# Nanobody variants against a bacterial hexapeptide repeat transferase

An arginine sits in a loop just past a helix, beside a stretch of strands lined with small and hydrophobic residues. This is the site a nanobody is modelled to occupy on our target, a bacterial phosphonate metabolism protein of the hexapeptide repeat transferase family. All structures and outcomes here are computed predictions, with nothing measured at the bench.

Target sequence: MPKVNLGPEPLVEANVLLRNAVLGAYTHIQAHSVLHEVVLGDYSYCAGYNQIDYAAIGKFCSIASFVRINPGNHPTYTRVAQHHFTYRSSDYGMGEDDKAFFDWRRSRPVTIGNDVWIGHNASILPGVIVGNGAVIGTGAVVTRDVAPYSIVAGVPAGKIGMRFPEGLIERIEASRWWDWDYDTLKERLPDFRDLDTFIYKYL

Starting nanobody: QLQLVESGGGLVQAGGSLRLSCTASGSARRMGWFRQGPGKEREFVASISVSEGMAYYVDSVKGRFTISRDNAKNTLYLQMNSLKSEDTAVYYCAAETPRNIDIYDHWGKGTRVTVSS

Structure prediction before any mutation:
Amino acid sequence: MPKVNLGPEPLVEANVLLRNAVLGAYTHIQAHSVLHEVVLGDYSYCAGYNQIDYAAIGKFCSIASFVRINPGNHPTYTRVAQHHFTYRSSDYGMGEDDKAFFDWRRSRPVTIGNDVWIGHNASILPGVIVGNGAVIGTGAVVTRDVAPYSIVAGVPAGKIGMRFPEGLIERIEASRWWDWDYDTLKERLPDFRDLDTFIYKYL
Amino acid sequence: QLQLVESGGGLVQAGGSLRLSCTASGSARRMGWFRQGPGKEREFVASISVSEGMAYYVDSVKGRFTISRDNAKNTLYLQMNSLKSEDTAVYYCAAETPRNIDIYDHWGKGTRVTVSS
């Protein structure tokens, strides 16, 4: 990848489609990604070929390529026909679109905390809540909430570990390091590179 | 059963503000506000994840409404600023319990908001 210069304005590459998206400072959206009704917090980035709908994503997230967040549900259990002619009816000349159906989809956003790593080709299903510091493995299909600082993998994704012991997690959460300003992050950068140093100085 | 009790509705002039409250009797994974205007279907307004505090808003209220939670009081708020006549509705508090993924399974009785021009 060529070097990029990130700043207060989002860096959006070619062939990105943004529809009602709010991007924070120091964010980077790589090519061929689609973000529809998404909030992306400061310092978060996504690699190319992502499709993200109806999501609130926190700060410092690392989103790999080919990630699918909040794929559209169908009315499988509530209608005889699950086909979109019943809610995109105007496309078929059969009447007005079903606005209530799309409101239902919007009411189930995916919410993702801070410092989350989402591996290549992962899928996160509608309404899922992903806690701060979680890791979602490559190719995982996340069907349930992901606890903070947990590591999940597989289809369907299951917990395979934790990043840190519970006591340390509580101290990291209390630090709220993701809210530190740019100059503080720059000054403290060497301390982020060594866990024991960070614990000693700030936790 | 999780109980949800809304308050704070009333009559307000266009451009004015109101703050809605919703107290919950138990734990939830996500809480939100819905509204139903005269002759309309109920529609989603905003939600907040309980543990993370991550808010999500529909476009029509973004920048005007703020959803928040007081964890100690187990109370959900909706601060509504720059109110418009189209915001007139009965506002409902809703919650998803930890047991139910992706379903608002508990609802309050609603509080009426009327915005006069």
């Amino acid at each position: 990848m060529p070097k990029v210069n990130l700043g207060p304005e989002p860096l959006v590459e070619a062939n990105v489609l943004l529809r009602n998206a709010v991007l924070g400072a120091y964010t980077h959206i790589q090519a061929h990604s689609v973000l529809h009704e998404v909030v992306l917090g400061d310092y978060s980035y996504c690699a190319g070929y992502n499709q993200i709908d109806y999501a609130a994503i926190g700060k410092f997230c690392s989103i790999a390529s080919f990630v699918r967040i909040n794929p559209g549900n169908h009315p499988t259990y509530t209608r005889v026909a699950q086909h979109h002619f019943t809610y995109r009816s105007s496309d078929y000349g059969m009447g007005e679109d079903d606005k209530a159906f799309f409101d239902w989809r919007r009411s189930r956003p995916v919410t993702i905390g801070n410092d989350v790593w989402i591996g290549h080709n992962a899928s996160i299903l509608p309404g899922v809540i992903v806690g701060n510091g979680a890791v979602i493995g490559t190719g995982a299909v996340v069907t349930r909430d992901v606890a903070p600082y947990s590591i999940v993998a597989g289809v369907p994704a299951g917990k395979i570990g934790m990043r840190f012991p519970e006591g340390l997690i509580e101290r990291i959460e209390a630090s709220r390091w993701w809210d530190w300003d740019y100059d503080t992050l720059k000054e403290r950068l060497p301390d982020f590179r060594d866990l024991d140093t960070f614990i000693y100085k700030y936790l | 059963q999780l109980q949800l009790v809304e308050s704070g509705g009333g009559l307000v002039q266009a451009g004015g503000s109101l703050r809605l409250s919703c107290t919950a009797s138990g734990s939830a994974r996500r809480m939100g506000w819905f509204r139903q205007g005269p002759g309309k279907e109920r529609e989603f307004v905003a939600s907040i994840s309980v543990s993370e505090g991550m808010a999500y808003y529909v476009d029509s209220v973004k920048g005007r409404f703020t959803i928040s939670r007081d964890n100690a009081k187990n109370t959900l708020y909706l601060q509504m600023n720059s109110l418009k006549s189209e915001d007139t509705a009965v506002y409902y508090c809703a919650a998803e319990t930890p047991r139910n993924i992706d379903i608002y399974d508990h609802w309050g009785k609603g509080t009426r908001v009327t915005v006069s021009s």

Numbering runs sequentially along each chain rather than by an antibody scheme, and mutations are always in the binder. That arginine is the target's R108. In the starting model, binder F34, F44 and Y104 lie against the helix before it, while R29 and R30 reach the target's G127 loop.

1. The first variant is I101P+I103E. In the starting design, I101 grazes target T143 and R144, and I103 has no lasting contact. The pair is predicted to bind far better and is carried forward. P101 makes no steady contact and E103 only brushes target R108, so the contacts hardly explain the gain. Proline may restrain the binder loop, and glutamate may suit the nearby positive charge.

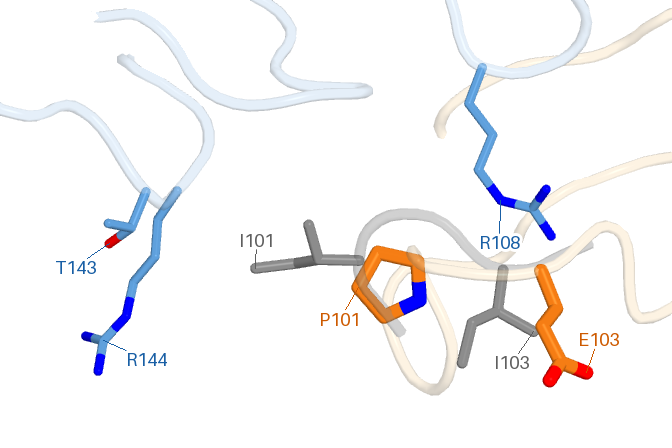
I101P+I103E near target R108, T143 and R144, with old side chains gray, new ones orange and target residues blue. In every panel, a dashed line is a polar contact in that particular model; the text goes by what most predictions agree on, which may be fewer bonds.

2. Y56F+Y104T changes two tyrosines. Y56 hydrogen-bonds to target E37, including its backbone, and rests against Y54, A55, A56 and P109; Y104 lies on target S107 and bonds to its backbone. Binding is predicted to weaken sharply, and the mutations are dropped. No reliable pose emerges. Threonine may be too short to cover S107, but this variant cannot separate that from the loss of the Y56 hydroxyl.

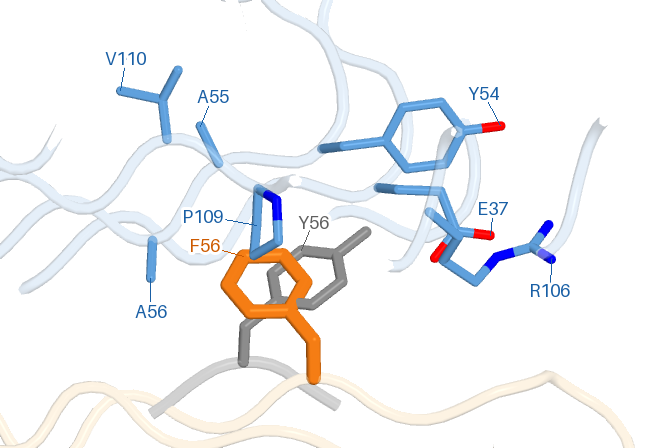
Y56F among target E37, Y54, A55 and P109.

3. Y56N+D102N alters the same tyrosine along with D102, whose backbone hydrogen-bonds to target R108. This variant is predicted to bind far worse than the best design so far, and its placement is uncertain. Asparagine probably cannot replace the packing of an aromatic ring, though D102N may contribute.

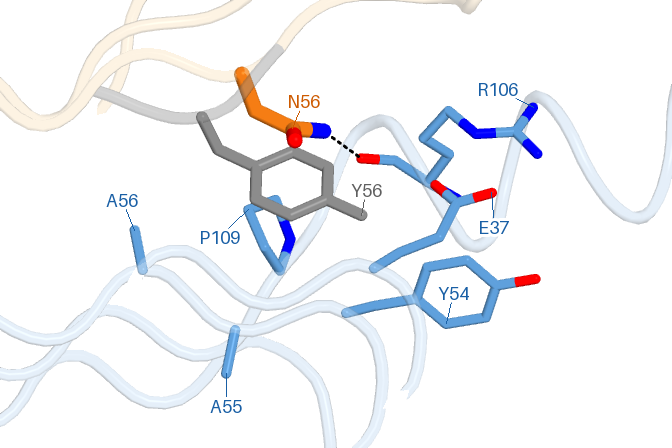
Y56N with target E37, Y54, A55 and P109.

4. Next comes E52N+M54Q. E52 touches target G131 and hydrogen-bonds to N132, close to the like charge of E173. M54 lies across target A56, I57, G58, T111 and G113. The prediction is much weaker binding, with no dependable pose. A polar amide may be a poor substitute for methionine against these strands, although neither mutation is tested alone.

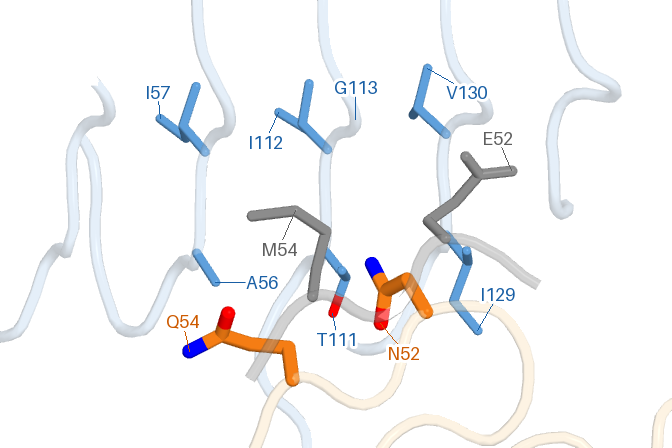
E52N+M54Q beside target A56, I57, T111 and I129.

5. P101Y+D102E replaces a proline with no steady contact and the aspartate whose backbone meets target R108. It is predicted to strengthen binding and becomes the best design so far. Y101 now supplies the backbone bond to R108, lies against target R144 and D145, and bonds to the D145 backbone. E102 only skims target Y77, W104 and R108. The tyrosine's reach looks like the main benefit, though the mutations arrive together.

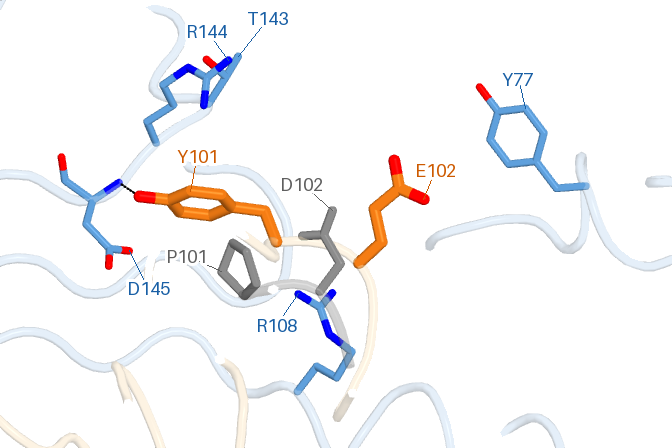
P101Y+D102E near target Y77, R108, R144 and D145.

6. In E96Y+Y101F, the residues replaced are E96, which forms a salt bridge with target R108, and the tyrosine against R144 and D145. The variant is predicted to bind far worse and cannot be placed with confidence. It gives up a charge and a hydroxyl, but crowding by the new ring at 96 could matter as much or more.

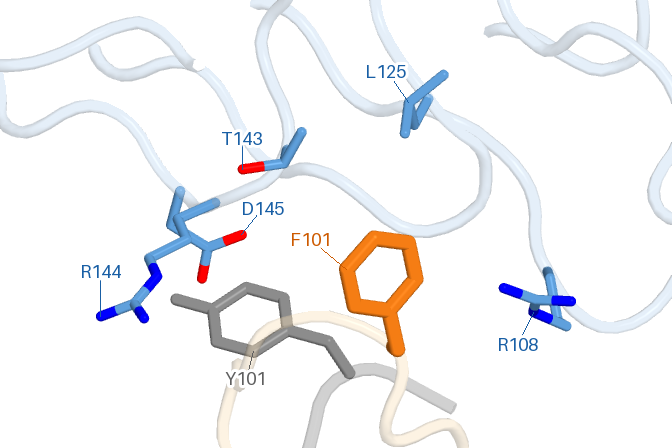
Y101F beside target R108, R144 and D145.

7. R30F changes an arginine that hydrogen-bonds to the backbone of target P109 and G127 and leans on G127 and I129. This mutation alone is predicted to weaken binding greatly, leaving no convincing pose. The likely reason is that backbone carbonyls need a hydrogen-bond donor, which a phenyl ring lacks.

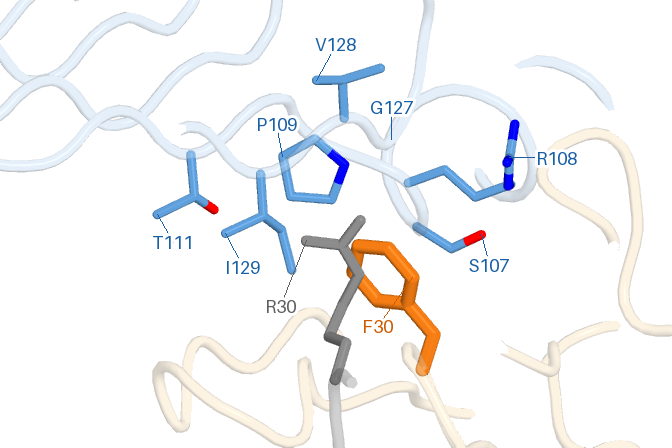
R30F near target P109, G127 and I129.

8. R30N+M54F puts an amide in place of that backbone-binding arginine and a ring in place of the methionine on target A56 and I57. Predicted binding is far worse, and the pose is unresolved. Asparagine can donate hydrogen bonds but is probably too short to span P109 and G127. The effect of the phenylalanine cannot be separated out.

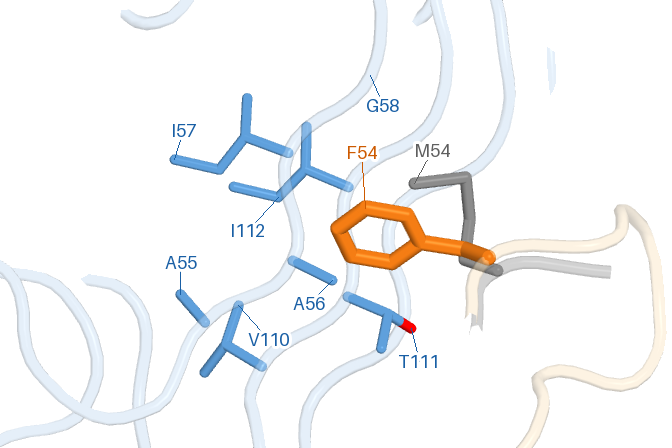
M54F near target A56, I57 and T111, with the variant laid onto the earlier design's pose.

9. R30Y+M54R revisits the same contacts, with the target's G127 loop and its strands. It too is predicted to bind far worse, with no trustworthy pose. A tyrosine hydroxyl seems unlikely to reproduce arginine's spread of donors, and R54 would bring charge to a largely nonpolar patch.

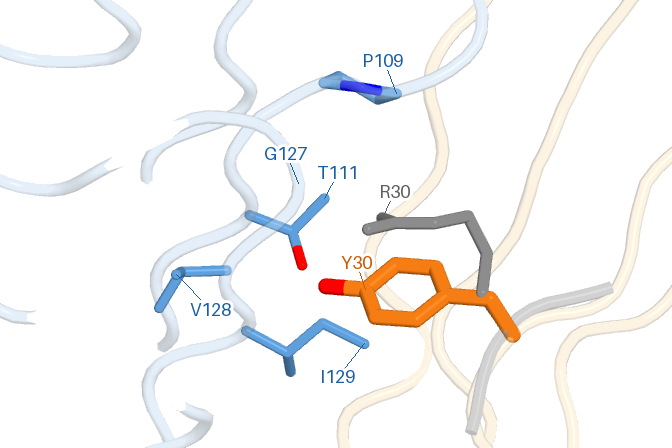
R30Y near target P109, G127 and I129, overlaid on the earlier design's pose.

10. R30I places a branched hydrocarbon where arginine meets target P109, G127 and I129. A large loss of binding is predicted, and no clear pose forms. Taken with R30F, this suggests that hydrophobic contact cannot replace arginine's reach, charge and hydrogen bonds. Variant 5 remains the best design so far.

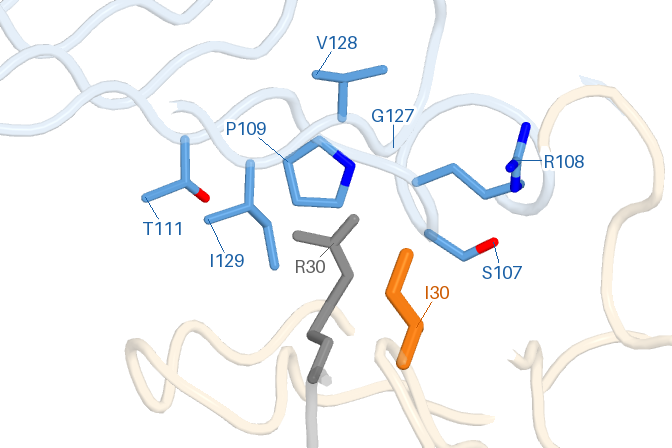
R30I among target P109, T111, G127 and I129.

11. M54L+Y104P changes the methionine across the target strands and the tyrosine on target S107. The variant is predicted to bind worse and is set aside. It adopts a different pose, with L54 against target T111 and P104 against target W104. Losing the earlier packing at either position might let the binder shift.

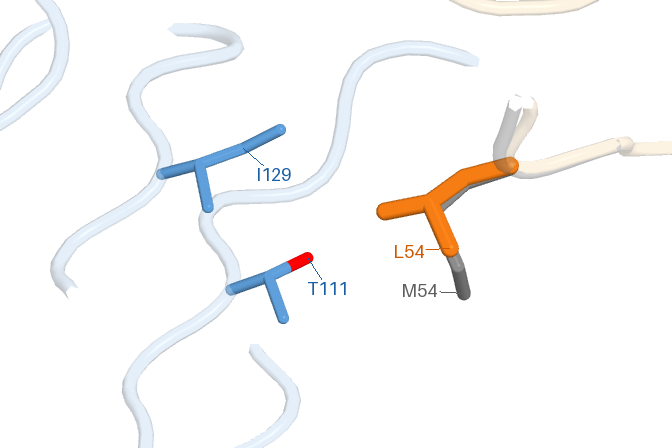
M54L beside target T111 and I129, with the old binder laid onto the new pose.

12. E52L replaces the glutamate that now touches target G131 and N132, bonds to N132 and sits near E173. The mutation is predicted to strengthen binding and is kept. L52 nestles against target T111, I112, G113, I129 and G131. Binder S49 gains contact with T111 as M54 loses it, and binder R29 and R30 come off I129. Leucine probably suits this nonpolar surface better, and it also removes a possible repulsion from E173.

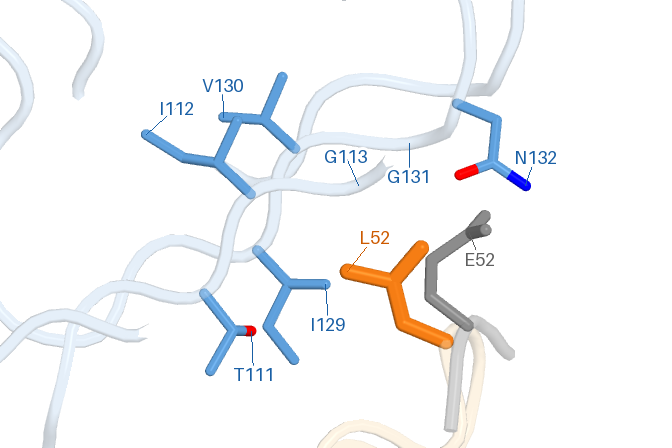
E52L among target T111, I112, I129, G131 and N132.

13. The next variant is R29Y+A55E. R29 forms a salt bridge with target D145 and bonds to the G127 backbone, although it lies near the like-charged R108. Binder A55 just grazes target A56. The pair is predicted to bind far worse, without a reliable pose. Either the lost arginine contacts or a larger, charged residue at 55 could be responsible.

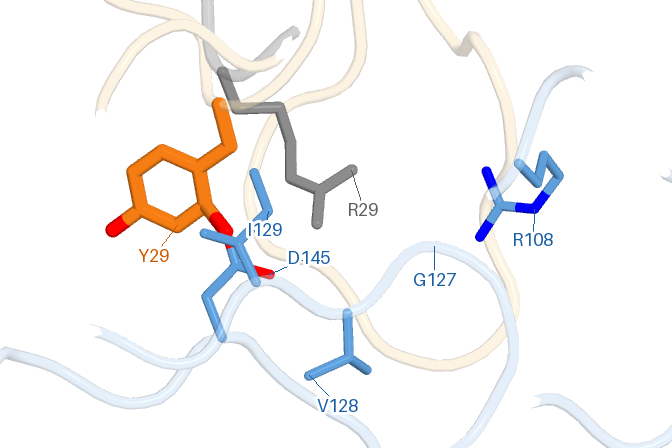
R29Y near target R108, G127 and D145.

14. R29Y now comes alone, replacing the same partner of target G127 and D145. It is predicted to weaken binding severely, and the placement is again uncertain. A55E is therefore unnecessary for the loss. The salt bridge and the bond to G127 apparently outweigh any repulsion from target R108.

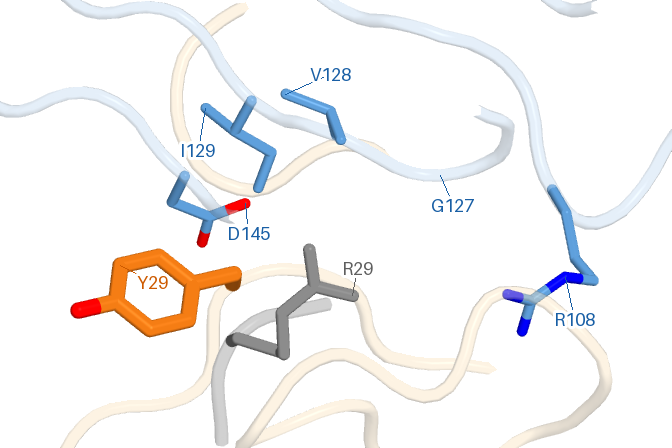
R29Y with target R108, G127, I129 and D145.

15. M54I+E103D alters the methionine, now on target A56, I57 and I112, and the glutamate that brushes R108. Predicted binding is about the same, so variant 12 stays the best design so far. I54 rests on target T111, and D103 hydrogen-bonds to target W104. Both mutations preserve chemical character, which may explain the tolerance, although opposing effects could cancel.

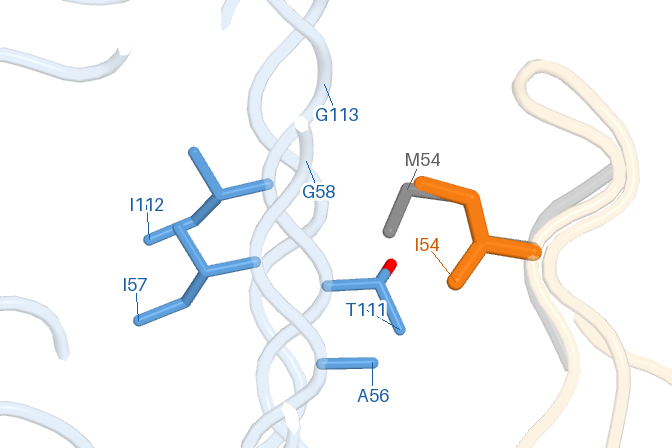
M54I beside target A56, I57, T111 and I112.

16. Y101P+E103Y replaces the tyrosine on target R144 and D145 and the glutamate at the edge of R108. This combination is predicted to bind worse and is not kept. The backbones of binder P101 and E102 both bond to R108, but the R144 and D145 contacts at 101 disappear, and Y103 only skims target Y77, T78 and R108. Losing the ring at 101 is a plausible cause, as is losing the charge at 103.

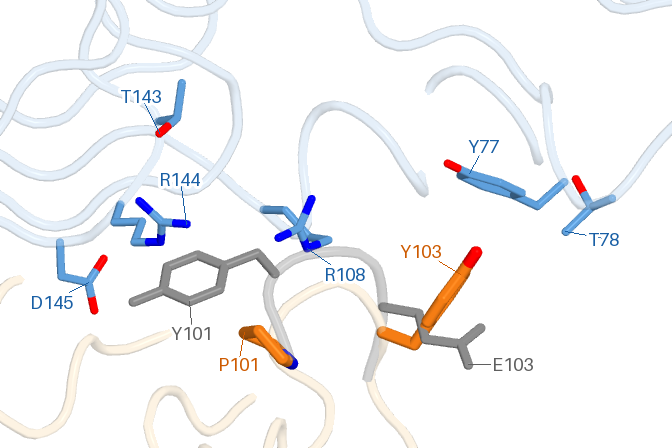
Y101P+E103Y near target Y77, R108, R144 and D145.

17. Y56F+E96L changes the tyrosine that bonds to the target's E37 backbone and lies on Y54, A55 and P109, plus the glutamate paired with target R108. Binding is predicted to be essentially unchanged, and the mutations are not carried forward. F56 keeps that packing and also presses on target E37 and R106, while L96 has no lasting contact. Binder R30 trades packing on G127 for P109 and I129 and gains a bond to T111, and binder R29 no longer sits close to R108. The hydroxyl and salt bridge seem dispensable here, perhaps through compensation. That casts suspicion on Y104T in variant 2, though the background differs.

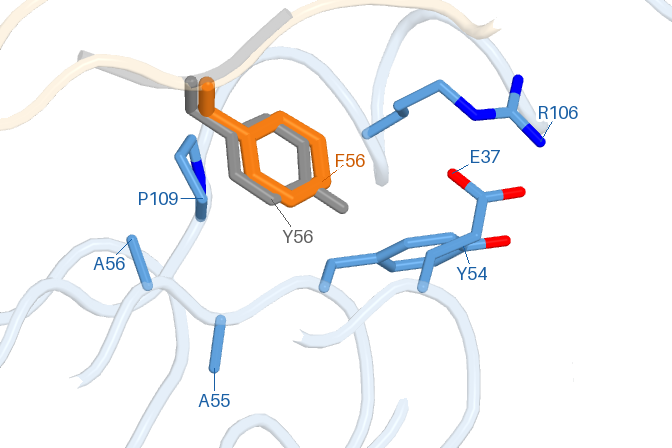
Y56F among target E37, Y54, A55, R106 and P109.

The best design overall is variant 12, which carries E52L+I101Y+D102E+I103E relative to the start and is predicted to bind far better than it, with a confidently modelled interface.

Final nanobody: QLQLVESGGGLVQAGGSLRLSCTASGSARRMGWFRQGPGKEREFVASISVSLGMAYYVDSVKGRFTISRDNAKNTLYLQMNSLKSEDTAVYYCAAETPRNYEEYDHWGKGTRVTVSS

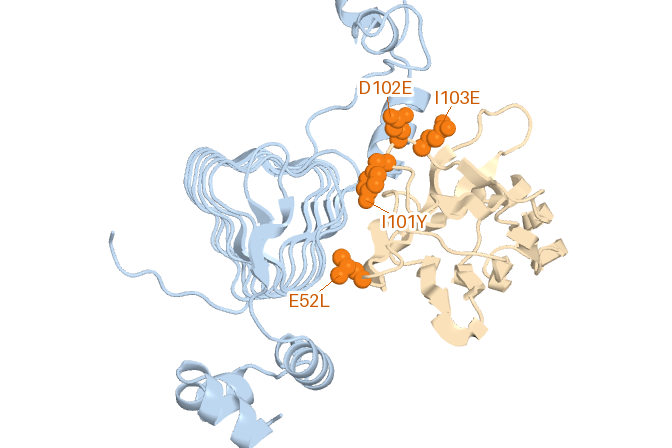
The final complex, with the target pale blue, the binder pale orange and side chains that differ from the start as orange spheres.

Against this target, the predictions most clearly favor arginines at binder positions 29 and 30, the first pairing with target D145 and the two together bonding to the backbone of P109 and G127. They favor leucine over glutamate at 52, against target T111, I112 and I129. Evidence from paired mutations is less direct, but points to methionine or isoleucine at 54, an aromatic ring at 56, tyrosine at 101 against target R144 and D145, an acidic residue at 103, and tyrosine at 104 on target S107. Binder F34 and F44 also contact the helix but are never varied. The models argue against replacing either arginine and, more tentatively, against polar or charged residues at 54 and small side chains in place of the rings at 56, 101 and 104.